# Substitutions in a minibinder against a FeoA-like domain

The target is a ferrous iron transporter FeoA-like domain-containing protein from unclassified Luteitalea; the sequence used may cover only one domain.

Target sequence: MAKHAVSPAPSGVAQPAGSPIPLSSLRDGAIARFKATAELDPASCDLLRALGLTRECQLTLCKAGEPCIVQVRSTRIGLSQAVANGIMVVPESHEG

The site combines a helical surface, including target A43, L47, L48, L51 and V83, with an exposed strand from T75 to L79 and nearby loop residues E66, P67 and S80. All structures and outcomes here are computed, and none rests on a binding measurement.

Starting binder, 69 residues: MEEDEERYVVLIVNKGKGMKAYKLKAKEKELEKIAESYSKKGNGFILFEAKSKEEMEELYKKAEEIIER

Folding the sequences together gives this model.
């Protein structure tokens, strides 16, 4: 039986209901959870949602830059920094 | 050379007065130049890299519906 499906991360990782940061500040390889959009127009929000960026979904920053490349599930998305700055995420990786 | 392969992409650009979607088949370097051009103009954009032409077409239709309807 699975135990707690324990991650290599600390058992409390929990403490880090950490502060959201802009997606644009993630580094290559970072894993984060989508939290919210901020100051993005509704159409952009709808498009991102249609691409799989939904509440609490996990994402990976594949390559920082312009555009930054993000993977959500099996979908790769390139975002201008303007858009990425408006996507708030909570890092949850053991990338480092 | 993986960088030379063309990719199916839907590009969505915020033009200030509205958004416009484009279907592209282009190499990574070409996509980077297009992205840089829009960034210099101050346009926000989203690029969706599709795994196939069919996926690109589906995404394009969805984007159109969101933009126009």
């Amino acid at each position: 039986m699975a135990k707690h499906a324990v991650s290599p991360a600390p058992s409390g990782v929990a403490q880090p209901a950490g502060s959201p940061i802009p997606l644009s500040s993630l580094r290559d390889g970072a894993i984060a959870r989508f939290k919210a959009t901020a100051e993005l127009d509704p159409a952009s929000c709808d498009l991102l949602r249609a691409l799989g960026l939904t509440r609490e979904c996990q994402l990976t920053l594949c390559k920082a830059g312009e555009p930054c490349i993000v993977q959500v599930r099996s979908t790769r998305i390139g975002l201008s920094q303007a858009v990425a700055n408006g996507i708030m995420v909570v890092p949850e990786s053991h990338e480092g | 050379m993986e960088e030379d392969e063309e990719r199916y992409v839907v590009l969505i650009v915020n033009k200030g007065k509205g958004m416009k979607a484009y279907k592209l088949k282009a190499k990574e370097k070409e996509l980077e130049k297009i992205a840089e051009s829009y960034s210099k103009k101050g346009n926000g954009f989203i690029l969706f890299e599709a795994k196939s032409k069919e996926e690109m077409e589906e995404l394009y239709k969805k984007a159109e519906e969101i933009i126009e309807r």

Binder residues 45 to 49, in strand 3, pair with the target strand through backbone hydrogen bonds. Binder helix 1 lies against the loop at target E66, and helix 2 against the helical surface. Substitutions are always in the binder. Each variant is built on and compared with the reference, the best design up to that point.

## 1. G44A/F48L

G44A/F48L is predicted to be harmless, and the reference stands. Binder position 44 only grazes the target as either glycine or alanine. At position 48, leucine keeps the contact with target L51 and exchanges T75 for I77, suggesting that an aromatic ring is dispensable here.

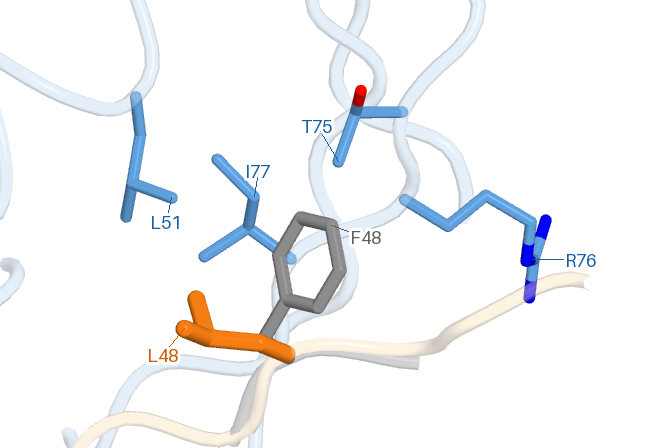
F48L beside target L51, T75, R76 and I77, with the old side chain in gray, the new one in orange and target residues in blue. Each close-up shows one of several predicted models, with close polar atoms joined by dashes; the text follows the consensus of the predictions, so the two can differ.

## 2. F45L/I46L/E49R

The calculation strongly disfavors F45L/I46L/E49R. No reliable binding arrangement emerges, so new contacts cannot be assigned. All three positions lie in the pairing strand. E49R replaces the salt-bridge partner of target R76 with a like charge, which may repel it, but its share of the loss is unknown.

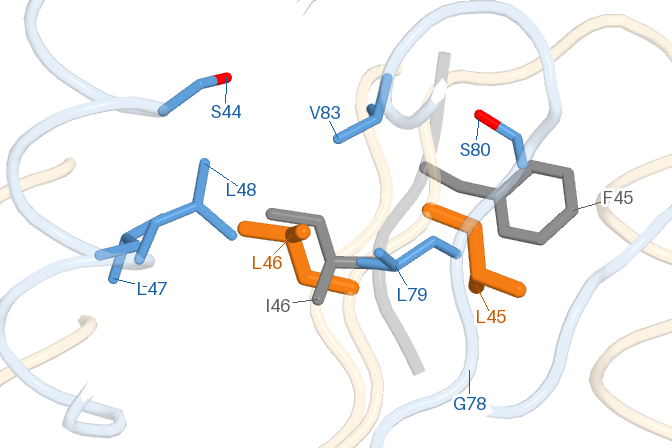
I46L and F45L near target L47, L48, L79, S80 and V83.

## 3. N14I/F48I

Predicted affinity increases with N14I/F48I, which becomes the reference. Binder position 14, in strand 1, trades a hydrogen bond to target D41 for marginal contacts, while I48 keeps target L51 and loses T75. These contacts do not explain the gain. Isoleucine's preference for strands may contribute at either position.

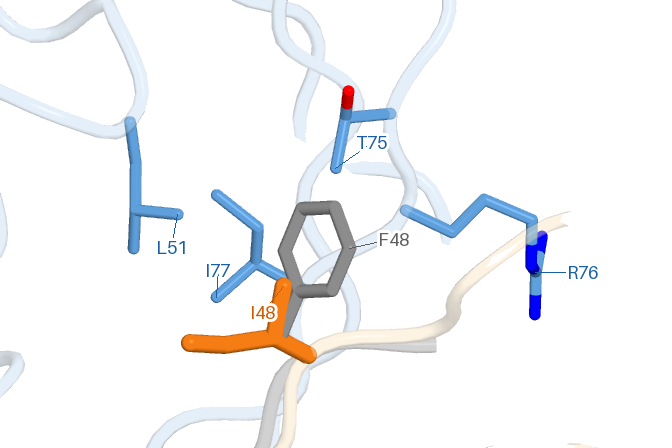
F48I with target L51, T75, R76 and I77.

## 4. I46H/L47W/K51Y

For I46H/L47W/K51Y, predicted affinity decreases sharply. Binder W47 and Y51 preserve the hydrogen bonds to the target backbone. H46 even adds contacts, including a hydrogen bond to target S44, but places a polar ring among target L47, L48, L79 and V83. The cost of burying it is one possible cause.

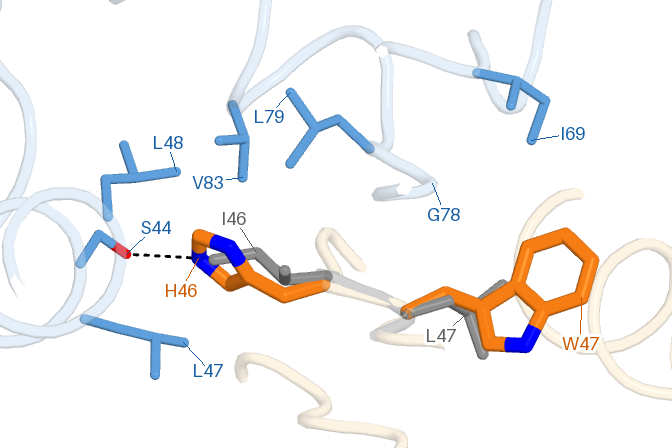
I46H and L47W among target S44, L48, I69, G78, L79 and V83.

## 5. K51M

K51M leaves predicted affinity essentially unchanged and is not adopted. The lysine, in a binder loop, hydrogen-bonds to the backbone of target S74, whereas methionine makes no lasting contact. That peripheral bond appears to be worth little.

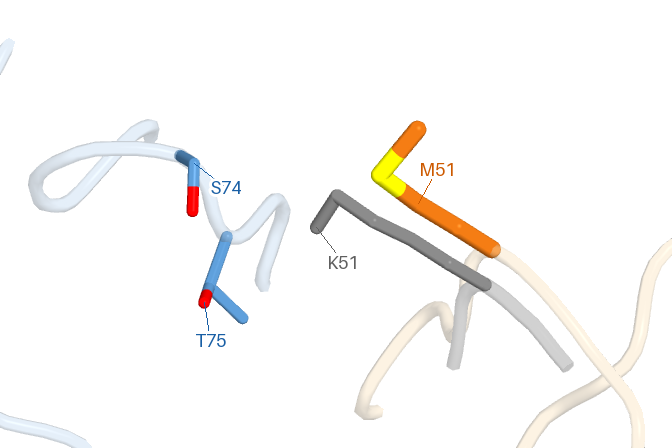
K51M near target S74 and T75.

## 6. I12E/F45H/I46V

I12E/F45H/I46V is predicted to be harmful. Binder position 12 loses its nonpolar contact with target L47, H45 gives up target E66 and P67, and the shorter V46 no longer reaches target L48. Poorer coverage of the target leucines may be responsible, despite new contacts from binder L11 and L31.

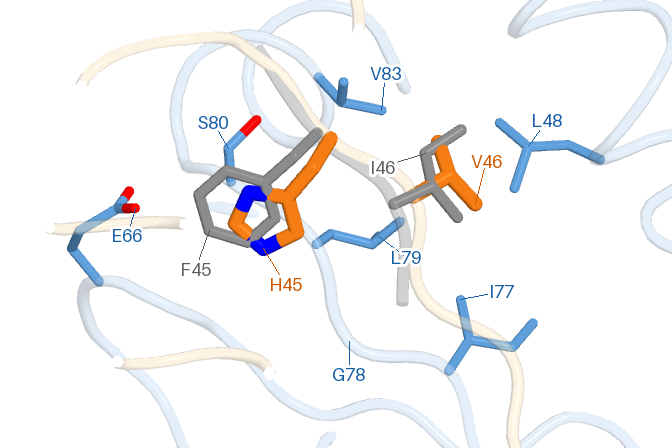
F45H and I46V with target L48, E66, L79, S80 and V83.

## 7. I46T/L47S/R69V

The calculation disfavors I46T/L47S/R69V. Binder T46 touches target L47 and L79 but loses L48 and V83. Binder S47 retains the backbone pairing with target G78 and replaces a nonpolar contact with a hydrogen bond. Position 69 stays clear of the target. Making the center of the strand polar is the likeliest cost.

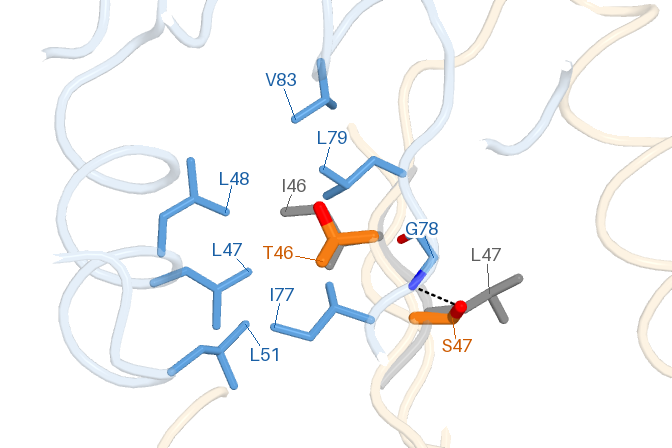
I46T and L47S facing target L47, L48, G78, L79 and V83.

## 8. I48V

I48V is predicted to be harmless but offers no gain, so isoleucine stays. Valine touches target L51 just as isoleucine does, and the extra carbon seems unimportant.

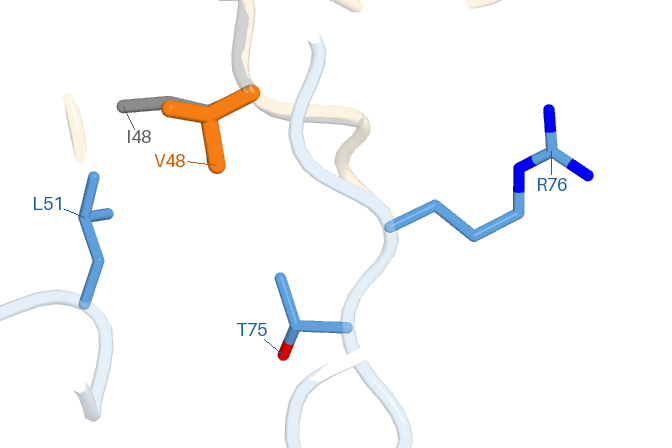
I48V beside target L51, T75 and R76.

## 9. F45V

F45V is predicted to be helpful and enters the reference. Valine gives up the ring's contacts with target E66 and P67 but keeps the hydrogen bonds and packing at S80. Binder E32, in helix 1, gains a salt bridge to target K63. A compact, nonpolar, strand-favoring side chain may let the surfaces settle together better.

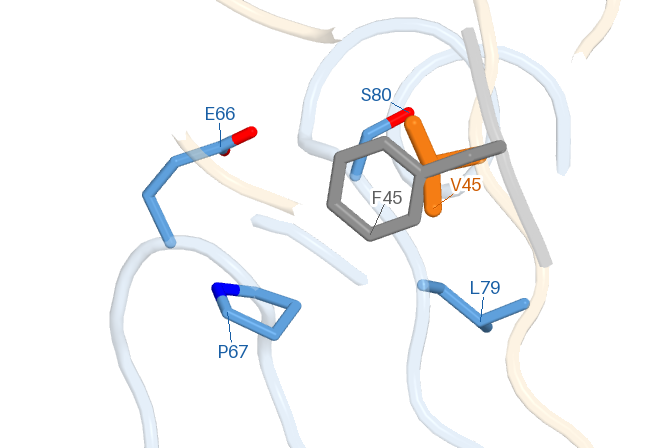
F45V with target E66, P67, L79 and S80.

## 10. S39Y/V45T

With S39Y/V45T, predicted affinity decreases. Binder Y39 spreads across target E66, P67 and S80, while T45 keeps its hydrogen bonds to S80 but loses the packing. Binder E32, A35 and I46 lose target K63, P67 and L48, respectively. Either the bulky ring or the threonine hydroxyl could be disturbing the fit.

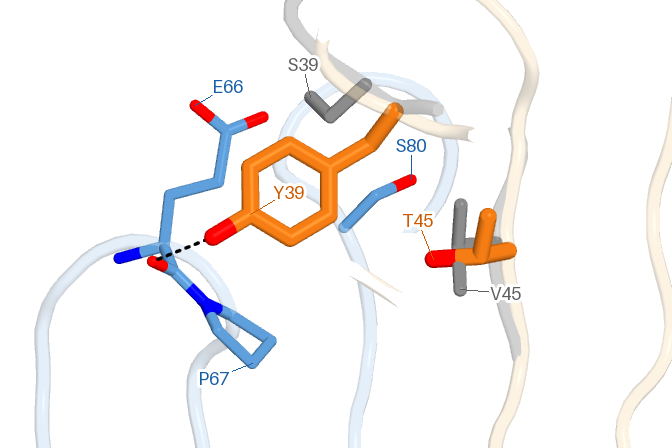
V45T and S39Y near target E66, P67 and S80.

## 11. I66F

I66F is disfavored by the calculation. In binder helix 2, isoleucine rests against target A43, D46 and L47; phenylalanine keeps the latter two and shifts from A43 to A50. The rigid ring probably fits this helical surface less well.

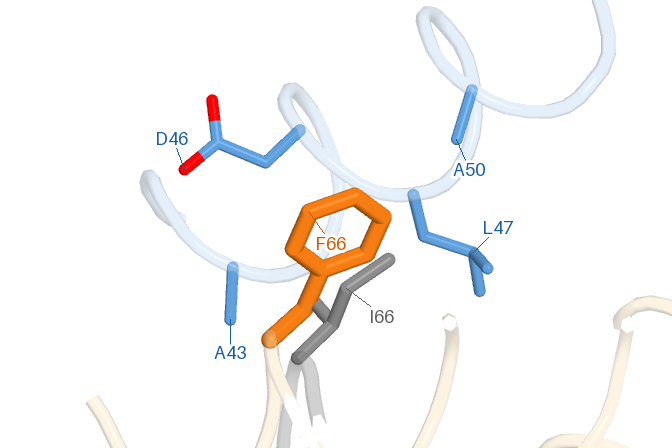
I66F against target A43, D46, L47 and A50.

## 12. E6I/L47A

E6I/L47A is predicted to be harmful. Binder position 6, in a loop, has no persistent target contact before or after. Binder A47 still pairs with and touches target G78, but the salt bridge from binder E32 to target K63 disappears. Location makes L47A the more probable cause.

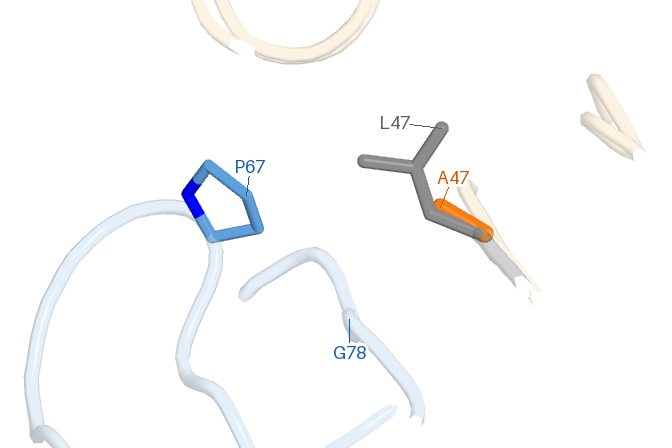
L47A near target P67 and G78.

## 13. L47A

Predicted affinity also decreases with L47A alone, so E6I is not needed for a loss. The contacts with target G78 persist and do not explain the result. Leucine may fill space over this glycine, or support the binder's own fold, in a way that alanine cannot.

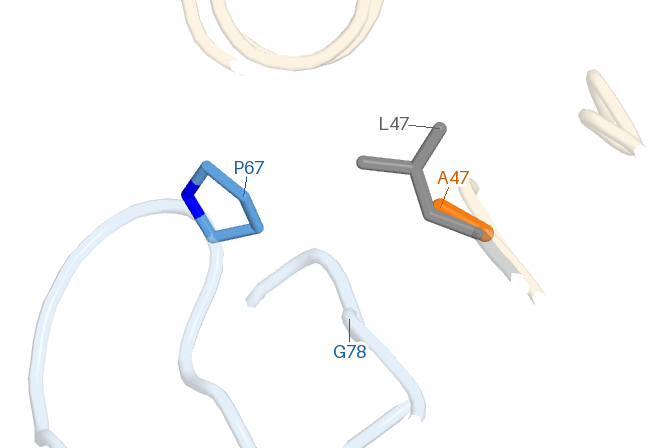
The single substitution L47A with target P67 and G78.

## 14. S39A/E49W

The calculation favors S39A/E49W, and both substitutions are carried forward. Binder A39 stays against target E66 without the serine's hydrogen bond. W49 gives up the salt bridge to target R76, keeps the backbone pairing and extends to target I69 and I77. Binder R69 also gains a salt bridge to target D46. The indole's broad nonpolar surface plausibly helps, although it is not tested alone.

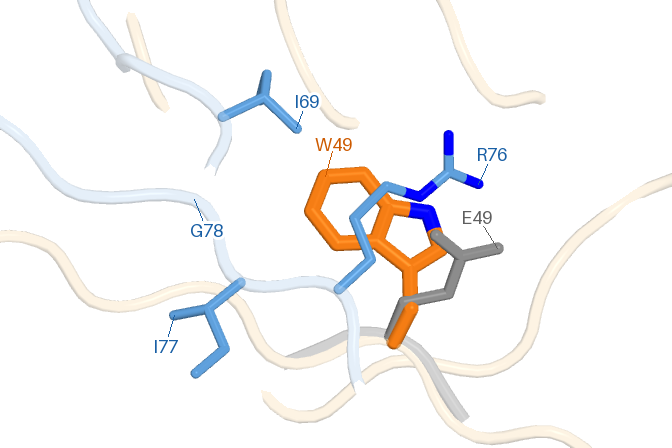
E49W with target I69, R76, I77 and G78.

## 15. E36R/I46Q/L47I

E36R/I46Q/L47I is disfavored by the calculation. In binder helix 1, R36 replaces a packing contact with target E66 by a hydrogen bond to its backbone, and binder I47 keeps the contacts with target G78. Q46 loses target V83 and puts an amide against L48 and L79, probably a poor match for these leucines.

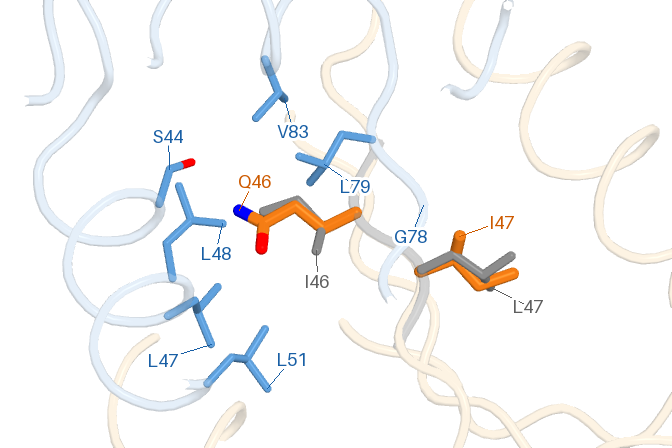
I46Q and L47I among target L48, L51, G78, L79 and V83.

## 16. M19I/E36R/L59R

Predicted affinity increases for M19I/E36R/L59R, making it the reference. In binder strand 2, I19 keeps target A43 and exchanges S44 for the nonpolar L47. Binder R36 again bonds to the backbone of target E66. In helix 2, R59 replaces a glancing contact with target L51 by a hydrogen bond to T75. Credit cannot be divided, but the result suggests that the previous variant's loss arose in strand 3.

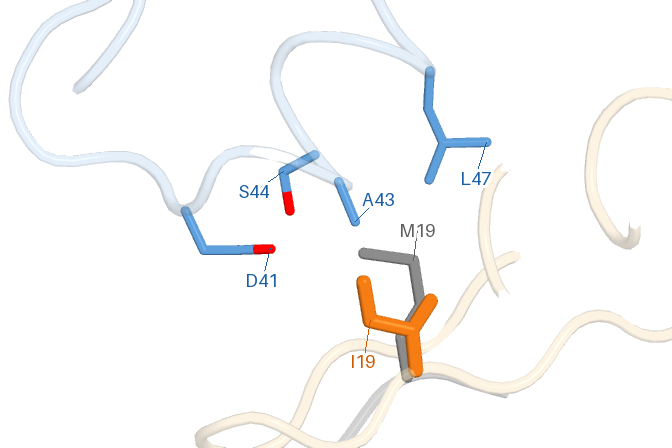
M19I beside target D41, A43, S44 and L47.

## 17. K62L

K62L makes no appreciable difference to predicted affinity and is not retained. The lysine in binder helix 2 lies against target A50, which leucine only brushes, and binder I12 loses its contact with target L47. Added hydrophobicity at this edge brings no evident benefit.

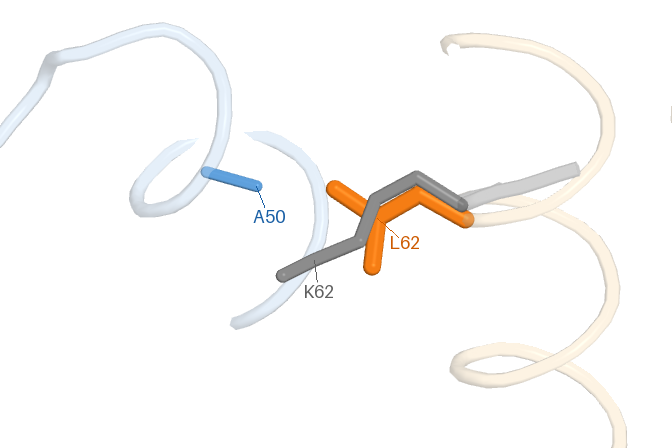
K62L next to target A50.

## Final design

The best design is variant 16, which carries N14I, M19I, E36R, S39A, F45V, F48I, E49W and L59R. The calculation favors it by a large margin over the start and models its interface with confidence.

Final sequence: MEEDEERYVVLIVIKGKGIKAYKLKAKEKELEKIARSYAKKGNGVILIWAKSKEEMEERYKKAEEIIER

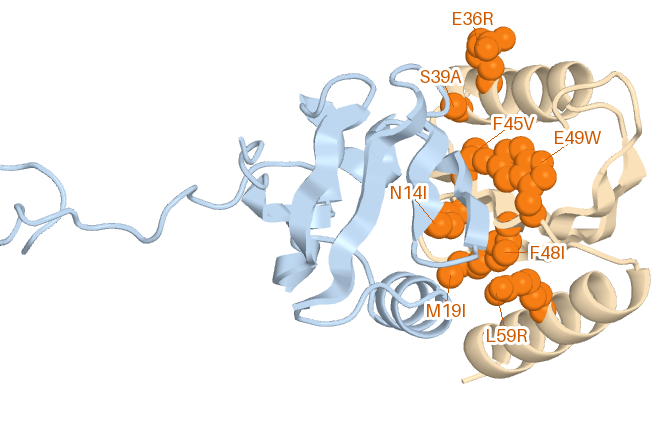
The final complex, with the target in pale blue, the binder in pale orange and side chains that differ from the start as orange spheres.

## What the predictions favor

The predictions favor a binder strand paired through positions 45, 47 and 49 with target S80, G78 and R76, and carrying nonpolar side chains. Binder position 45 is best as valine and 47 as leucine, the preferences most directly supported by single substitutions. Position 48 accepts several nonpolar residues against target L51, and tryptophan at 49 accompanies a gain. Isoleucine at binder 46 covers target L48, L79 and V83; every variant replacing it is disfavored, although each has other substitutions too.

Around the strand, the favored design covers target L47 with binder isoleucines 12, 19 and 66, and keeps position 39 small. Its charged residues sit at the rim, where binder E28, E32, R36 and R59 meet target R76, K63, E66 and T75, respectively. Binder positions 51 and 62 tolerate the nonpolar replacements tried.

The predictions argue against alanine at binder 47, phenylalanine at 66 and, less directly, polar side chains at 45 to 47. Extra contacts or hydrogen bonds alone are a poor guide, since several disfavored variants gain them.